User: How can a nanobody grip a site that mixes greasy side chains with charged groups and exposed backbone? The target is deoxyuridine 5'-triphosphate nucleotidohydrolase from Xanthomonas oryzae pv. oryzae.

Target: MSTPTQSLQVKLLDPRFGDLWPLPAYATESSAGMDLRAALEAPMTLQPGDAALIPSGIAIHLADPQLCAVILPRSGLGHRHGIVLGNGTGLIDADYQGPLLISTWNRGREAFTIEPGDRIAQLVILPIVRAGLQVVDTFVDSARGAGGFGHTGVR

Starting nanobody, numbered sequentially: QLQLVESGGGLVQAGGSLRLSCTASGSALAMGWFRQGPGKEREFVASISRSGSSTYYVDSVKGRFTISRDNAKNTLYLQMNSLKSEDTAVYYCAAVTPGSTFPFEHWGKGTRVTVSS

Backbone model:
Amino acid sequence: MSTPTQSLQVKLLDPRFGDLWPLPAYATESSAGMDLRAALEAPMTLQPGDAALIPSGIAIHLADPQLCAVILPRSGLGHRHGIVLGNGTGLIDADYQGPLLISTWNRGREAFTIEPGDRIAQLVILPIVRAGLQVVDTFVDSARGAGGFGHTGVR
Amino acid sequence: QLQLVESGGGLVQAGGSLRLSCTASGSALAMGWFRQGPGKEREFVASISRSGSSTYYVDSVKGRFTISRDNAKNTLYLQMNSLKSEDTAVYYCAAVTPGSTFPFEHWGKGTRVTVSS
């Protein structure tokens, strides 16, 4: 971790962090996410089609309503083993302070064993913009919007 | 969409037992129990995999609580034995579905458990 730009409050819920496991961190300067580890006491085998809630061993508090966090799958697990998040994407609001749980779903054809401490998901912190709605009947055409894409042009 | 209805809470003396149930209106992936004690944050208690083959418990309830599910009835259970005053809380059933944007988007209204003396 070489260039952190946003402080993140984290509560370590599992004593293995700082001993057997490093604190969550970005793998490289260019990494968008921090790996989340399976805070399991023993190996867990997911049969094809099975899904489980796996504790990450941490809780976070973003506090800033201009931020959210997302839990995303690790690409290697999804592509090679069919291990995905059961809920697709885990969205975490700024005021959430509970433990981060990773819904893990085996959509592959073979059993997959998760060991304690395995990196099974990633956590990404995102800036967001809260929208105020302006209800309209039509949109004003843009010079580029419809002309660049699609079969329908300007709607 | 998915509705969860808890039952089985009540008043019980320390050392006693209770069994909580949660009936879902449809199938779910993983399911779990959370609880919220007076003046405390909601905390995770236990979870069970879709098939029922894998379970996980927080340390404070290991050996005393048993989570199970009956997928034919879309029902989740929590058998609570050797109850302690610290177990006093509202217990919430939670479920994950494929379309959820949060780890748990579907929650029940909770069932109150009070452990006396």
């Amino acid at each position: 971790m070489s260039t952190p730009t946003q402080s993140l409050q984290v509560k370590l819920l599992d004593p293995r962090f700082g001993d057997l496991w490093p604190l969550p961190a970005y793998a490289t300067e260019s990494s968008a996410g921090m790996d989340l580890r399976a805070a399991l006491e023993a190996p867990m085998t997911l049969q094809p089609g099975d899904a489980a809630l796996i504790p990450s061993g941490i809780a976070i508090h973003l506090a800033d309503p201009q931020l959210c966090a997302v839990i995303l799958p690790r690409s290697g697990l999804g592509h090679r083993h069919g291990i995905v998040l059961g809920n697709g994407t885990g969205l975490i609001d700024a005021d959430y302070q509970g433990p981060l749980l990773i819904s893990t779903w085996n959509r592959g054809r073979e059993a997959f064993t998760i060991e304690p401490g395995d990196r099974i998901a990633q956590l990404v912190i995102l800036p967001i913009v809260r929208a105020g709605l302006q209800v309209v009947d039509t949109f004003v055409d843009s010079a580029r919007g419809a002309g660049g894409f699609g079969h329908t042009g300007v709607r | 969409q998915l509705q969860l209805v808890e039952s089985g809470g009540g008043l019980v003396q320390a050392g006693g037992s209770l069994r909580l149930s949660c009936t879902a209106s449809g199938s779910a992936l993983a399911m779990g129990w959370f609880r919220q004690g007076p003046g405390k944050e909601r905390e995770f208690v236990a979870s069970i995999s879709r098939s029922g083959s894998s379970t996980y418990y927080v340390d404070s309830v290991k050996g005393r609580f048993t989570i199970s599910r009956d997928n034919a009835k879309n029902t989740l259970y929590l058998q609570m034995n050797s109850l302690k005053s610290e177990d006093t809380a509202v217990y919430y059933c939670a479920a994950v579905t494929p379309g959820s944007t949060f780890p748990f988007e579907h929650w029940g209204k909770g069932t109150r458990v009070t452990v006396s003396s």

Expert: It must cover the nonpolar surface while giving buried polar groups partners. Initially, binder Ser49, Ser51 and Ser53 hydrogen-bond to target Asp50, while phenylalanines cover target Leu53, Leu91 and Leu101. All structures and outcomes here are computed, not measured.

User: What does S49H + S51R do?

Expert: This mutant is predicted to bind worse, so the start remains the incumbent. Both serines bonded to target Asp50, and their larger replacements may not fit there, though the new pose is uncertain.

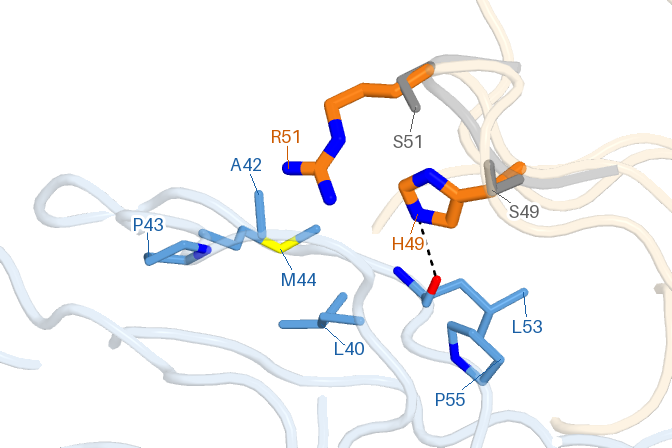
S49H + S51R near target Met44 and Leu53, with the old binder overlaid on the new pose; old side chains are gray, new ones orange and target residues blue. These views use one predicted model apiece and draw its polar contacts as dashes; the discussion ignores those that don't recur across predictions.

User: And S54T + F102Y + F104I?

Expert: Predicted binding is improved, making this the incumbent. Binder Tyr102 still covers target Leu91 and adds hydrogen bonds to Asp93, plausibly through its hydroxyl, and to Asn87 through its backbone. Binder Thr54 stays against target Met44, and Ile104 against target Leu53 and Leu101. No substitution can be credited alone.

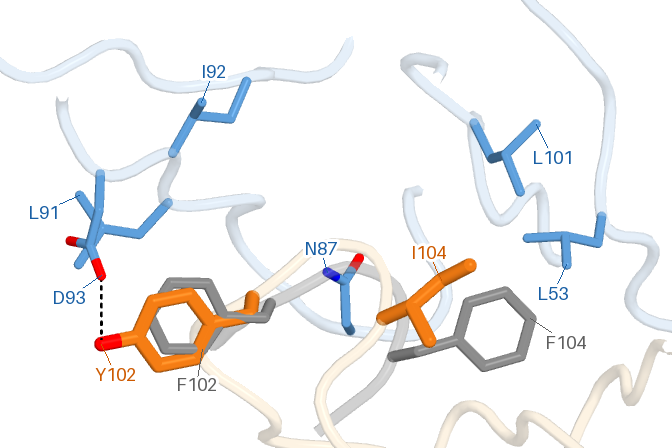
F102Y + F104I with target Leu53, Asn87, Asp93 and Leu101.

User: What about A30M + S49V?

Expert: It is a far poorer predicted binder and is dropped. Binder Ala30 sat against target Ala52 and Leu53, where methionine may be crowded, and valine cannot reproduce the serine's bond to target Asp50. Without a reliable pose, this remains inference.

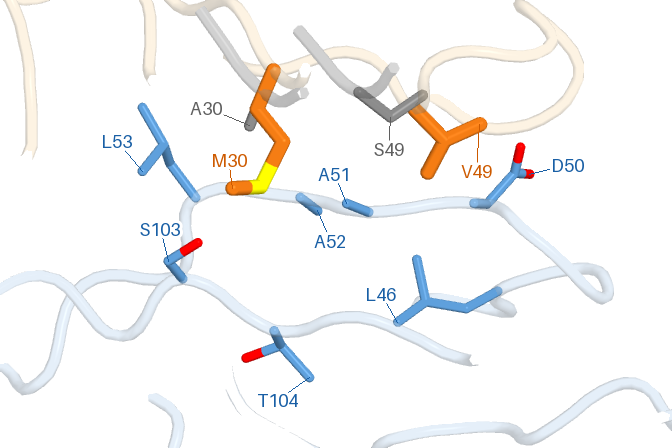
A30M + S49V with target Asp50, Ala52 and Leu53.

User: How does S51D + S100G fare?

Expert: Predicted binding is greatly reduced, so the incumbent stays. No dependable pose emerges, but aspartate would probably repel target Asp50, the serine's former partner. Binder Ser100 only grazed target Asn87 and Thr89, though glycine could loosen its loop.

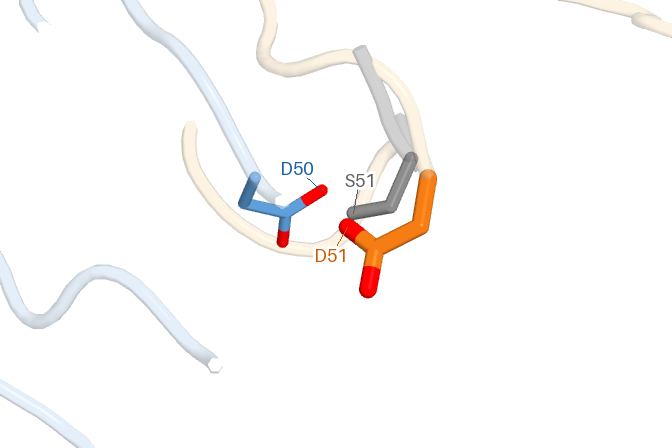
S51D with target Asp50.

User: And P98A + P103Q?

Expert: The predicted effect is positive, and both carry forward. Binder Gln103 keeps proline's contacts with target Gly90 and Ile92, reaches Ile71 and Leu100, and hydrogen-bonds to Tyr96 and the Leu101 backbone. It also pairs backbones with target Leu91, perhaps because removing proline frees an amide. Binder position 98 remains peripheral.

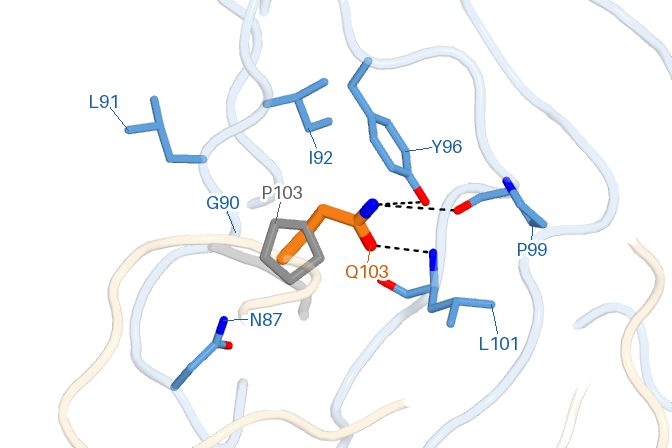
P103Q with target Leu91, Ile92, Tyr96 and Leu101.

User: What follows from S47V + R50M + S100H?

Expert: It is predicted to bind worse and is set aside. Binder Ser47 and Arg50 bonded to the target backbone at Leu53 and Gly49 respectively, which the nonpolar replacements cannot do. Binder His100 gains a bond to target Asn87, but its neighbors lose backbone bonds.

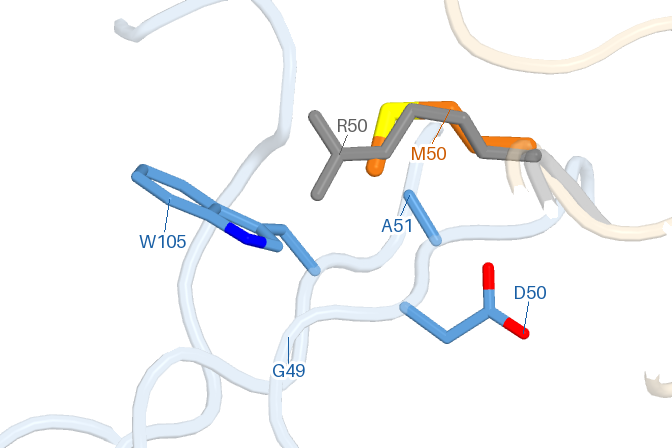
R50M with target Gly49, Asp50 and Ala51.

User: And Q103P + I104F?

Expert: The pair is predicted to be very harmful and is rejected. Proline cannot supply the side-chain bonds of binder Gln103, while phenylalanine adds bulk where Ile104 met target Leu101. Yet both residues occur in the starting design, and the uncertain pose leaves the size of the loss unexplained.

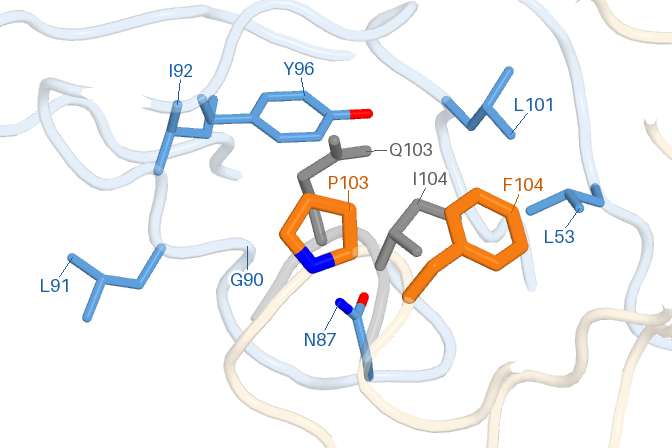
Q103P + I104F with target Leu91, Tyr96 and Leu101.

User: What about Y56N + S100Y?

Expert: Predicted binding is reduced, and neither is kept. Binder Asn56 still touches target Leu40 and Met44 but loses tyrosine's bond to the target Glu41 backbone, perhaps for lack of reach. Binder Tyr100 settles against target Asn87 and Gly88, while neighboring backbone bonds disappear.

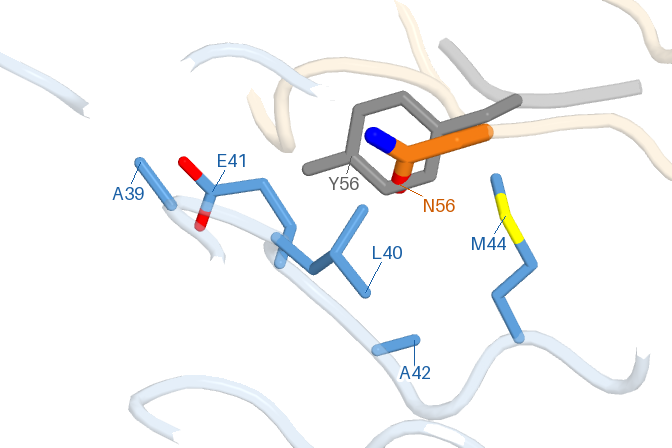
Y56N with target Leu40, Glu41 and Met44.

User: How about L29D + V96F?

Expert: This is a far better predicted binder and becomes the incumbent. Binder Val96 touched target Asn87, whereas Phe96 also spans Leu53, Leu101, Ile102 and Ser103. Binder Asp29 only brushes target Gly86, where leucine rested. The ring probably fills a largely hydrophobic gap, although its contribution is not isolated.

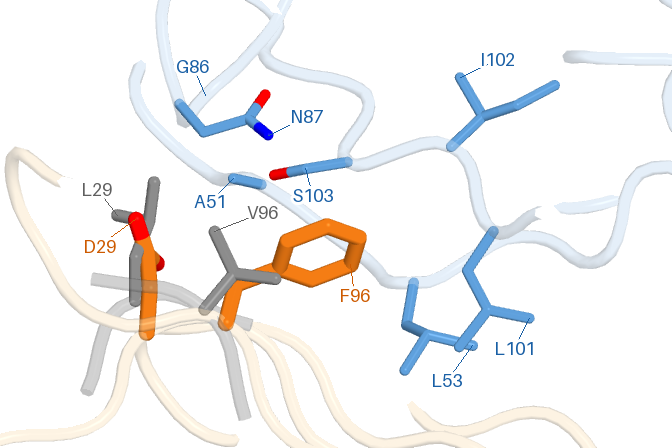
L29D + V96F with target Leu53, Gly86 and Leu101.

User: And S47K + Y102M?

Expert: The predicted effect is strongly negative, so the incumbent holds. Lysine brings length and charge where binder Ser47 fitted against target Leu53, and methionine replaces the ring on target Leu91. Either could disturb packing, but the pose is too uncertain to tell.

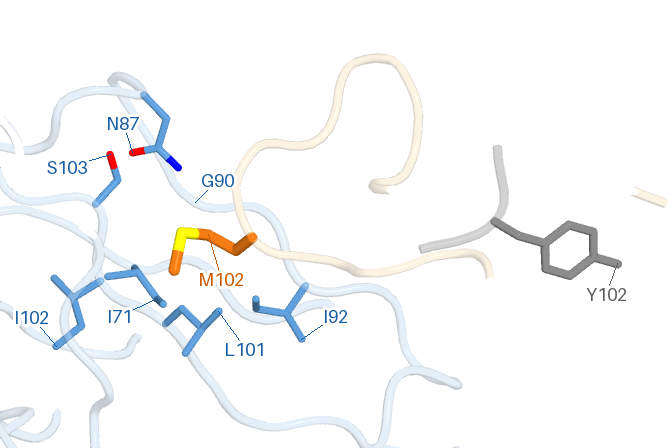
Y102M near target Asn87, Ile92 and Leu101, with the old binder overlaid.

User: What does S100Q + Y102H do?

Expert: It gives a poorer predicted binder, also discarded. Binder Gln100, like serine, hardly reaches target Asn87, while His102 retains target Leu91 and adds Thr89. Elsewhere, backbone bonds appear and some packing goes, so the contacts offer no clear explanation.

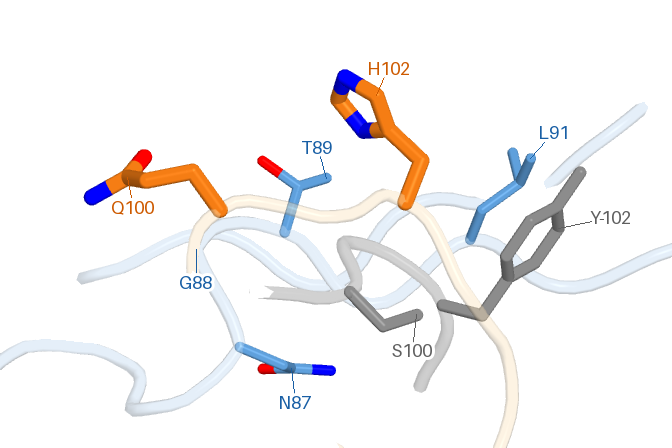
S100Q + Y102H near target Asn87, Thr89 and Leu91, with the old binder overlaid.

User: And Q103L + I104L?

Expert: These are predicted to be harmful and are not retained. Binder Leu103 keeps the backbone pairing with target Leu91 but loses glutamine's contacts with Ile92, Leu100 and Leu101. Binder residue 104 moves from target Leu101 to Leu91, suggesting a less favorable seating of the loop.

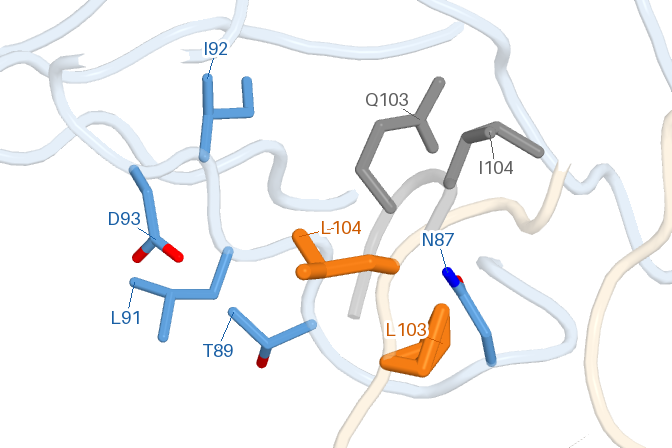
Q103L + I104L near target Asn87, Leu91 and Ile92, with the old binder overlaid.

User: What about Q103N + E105G?

Expert: This mutant is predicted to bind better and takes over. Binder Asn103 trades glutamine's contacts for a bond from its backbone to target Asn87, and binder Tyr102 pairs backbones with that same residue. Binder position 105 has no stable contact before or after. The gain may come from the loop repositioning.

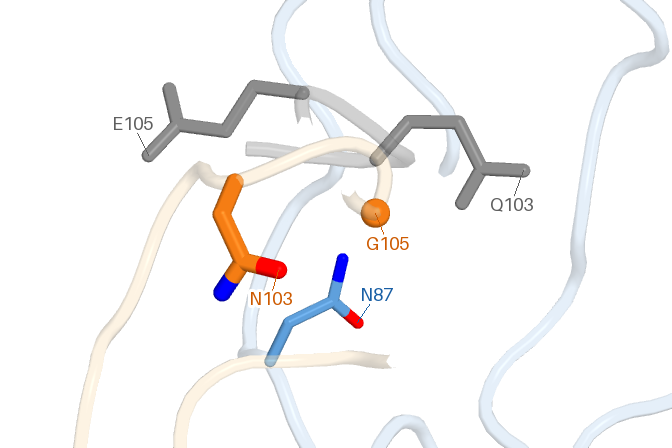
Q103N + E105G with target Asn87 and the old binder overlaid.

User: And S53Q + T101L + I104S?

Expert: Predicted binding is essentially unchanged, so the incumbent stays. Binder Gln53 loses the bond to target Asp50, and Leu101 only skims target Asn87. Binder Ser104 exchanges packing around target Ile92 and Tyr96 for a bond to the Leu91 backbone. New hydrogen bonding may offset the losses.

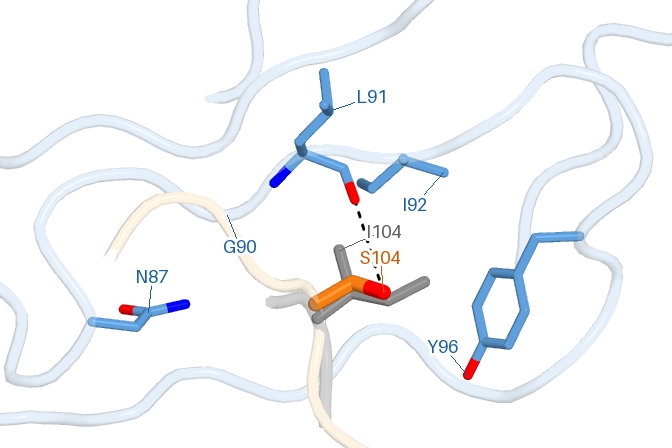
I104S with target Leu91, Ile92 and Tyr96.

User: How does G32V + S51H fare?

Expert: The predicted effect is negative, and both are dropped. Binder Val32 makes fuller contact with target Leu53, but binder Phe34 loses its own. Binder His51 bonds to the target Gly49 backbone while giving up serine's side-chain bond to Asp50. The extra bulk may displace useful neighbors.

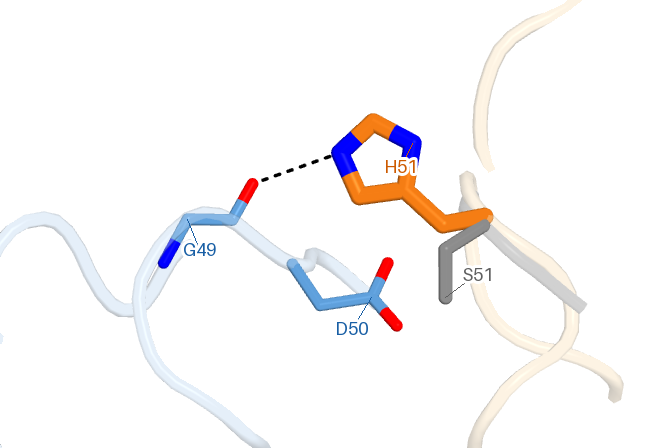
S51H with target Gly49 and Asp50.

User: And Y102L + N103Y?

Expert: It is predicted to bind slightly worse and is not adopted. Binder Leu102 preserves backbone pairing with target Asn87, Thr89 and Leu91, and binder Tyr103 keeps its backbone bond to Asn87, which may explain the small effect. Binder Arg50 loses its bond to target Gly49.

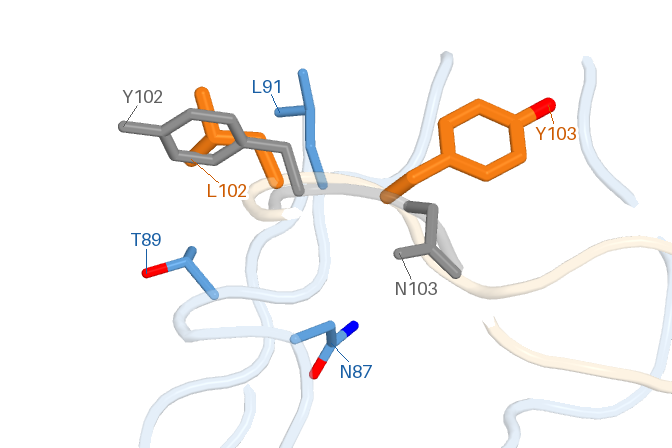
Y102L + N103Y with target Asn87, Thr89 and Leu91.

User: What about D29Y + R50W?

Expert: Predicted binding is reduced, leaving the incumbent in place. Unlike the nearly detached aspartate, binder Tyr29 hydrogen-bonds to target Gly86, Asn87 and Ser103. However, binder Trp50 lacks arginine's bond to target Gly49, and binder Tyr102 stops pairing with target Asn87. These losses may outweigh the gains.

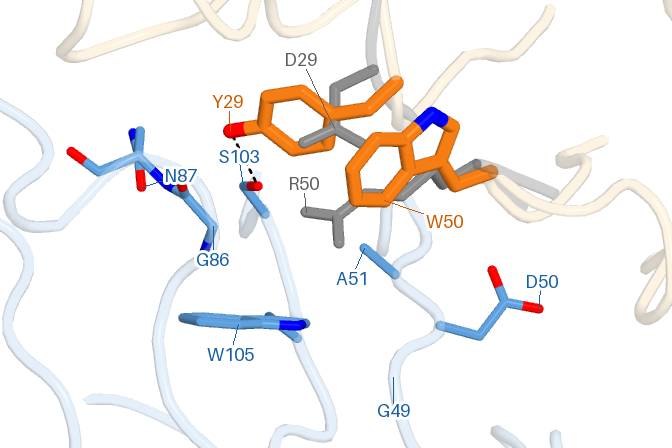
D29Y + R50W with target Gly49, Gly86, Asn87 and Ser103.

User: Which design comes out best, and what does this target want?

Expert: The best carries L29D + S54T + V96F + P98A + F102Y + P103N + F104I + E105G and is predicted to bind far better than the start.

Final nanobody: QLQLVESGGGLVQAGGSLRLSCTASGSADAMGWFRQGPGKEREFVASISRSGSTTYYVDSVKGRFTISRDNAKNTLYLQMNSLKSEDTAVYYCAAFTAGSTYNIGHWGKGTRVTVSS

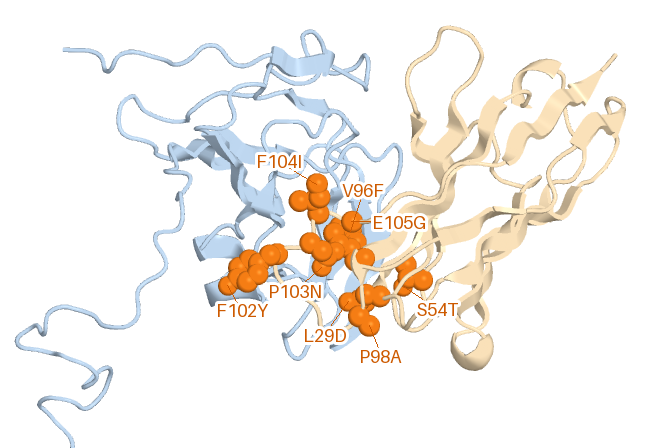
The final complex, with the target pale blue, the binder pale orange and changed side chains as orange spheres.

The predictions favor an aromatic ring at binder position 96, joining Phe34 over target Leu53 and Leu101. They also favor a loop whose backbone at binder position 102 pairs with target Asn87, Thr89 and Leu91, best seen with Tyr102, Asn103, Ile104 and Gly105 together.

On the polar side, they favor small hydroxyl-bearing residues: binder Ser47 for the target Leu53 backbone, and Ser49 and Ser51 for target Asp50. Longer donors, binder Arg50 and Tyr56, reach the target backbone at Gly49 and Glu41. Because substitutions always came in groups, these preferences are inferred, but they argue against removing those donors or putting bulk or charge at binder positions 47, 49 and 51.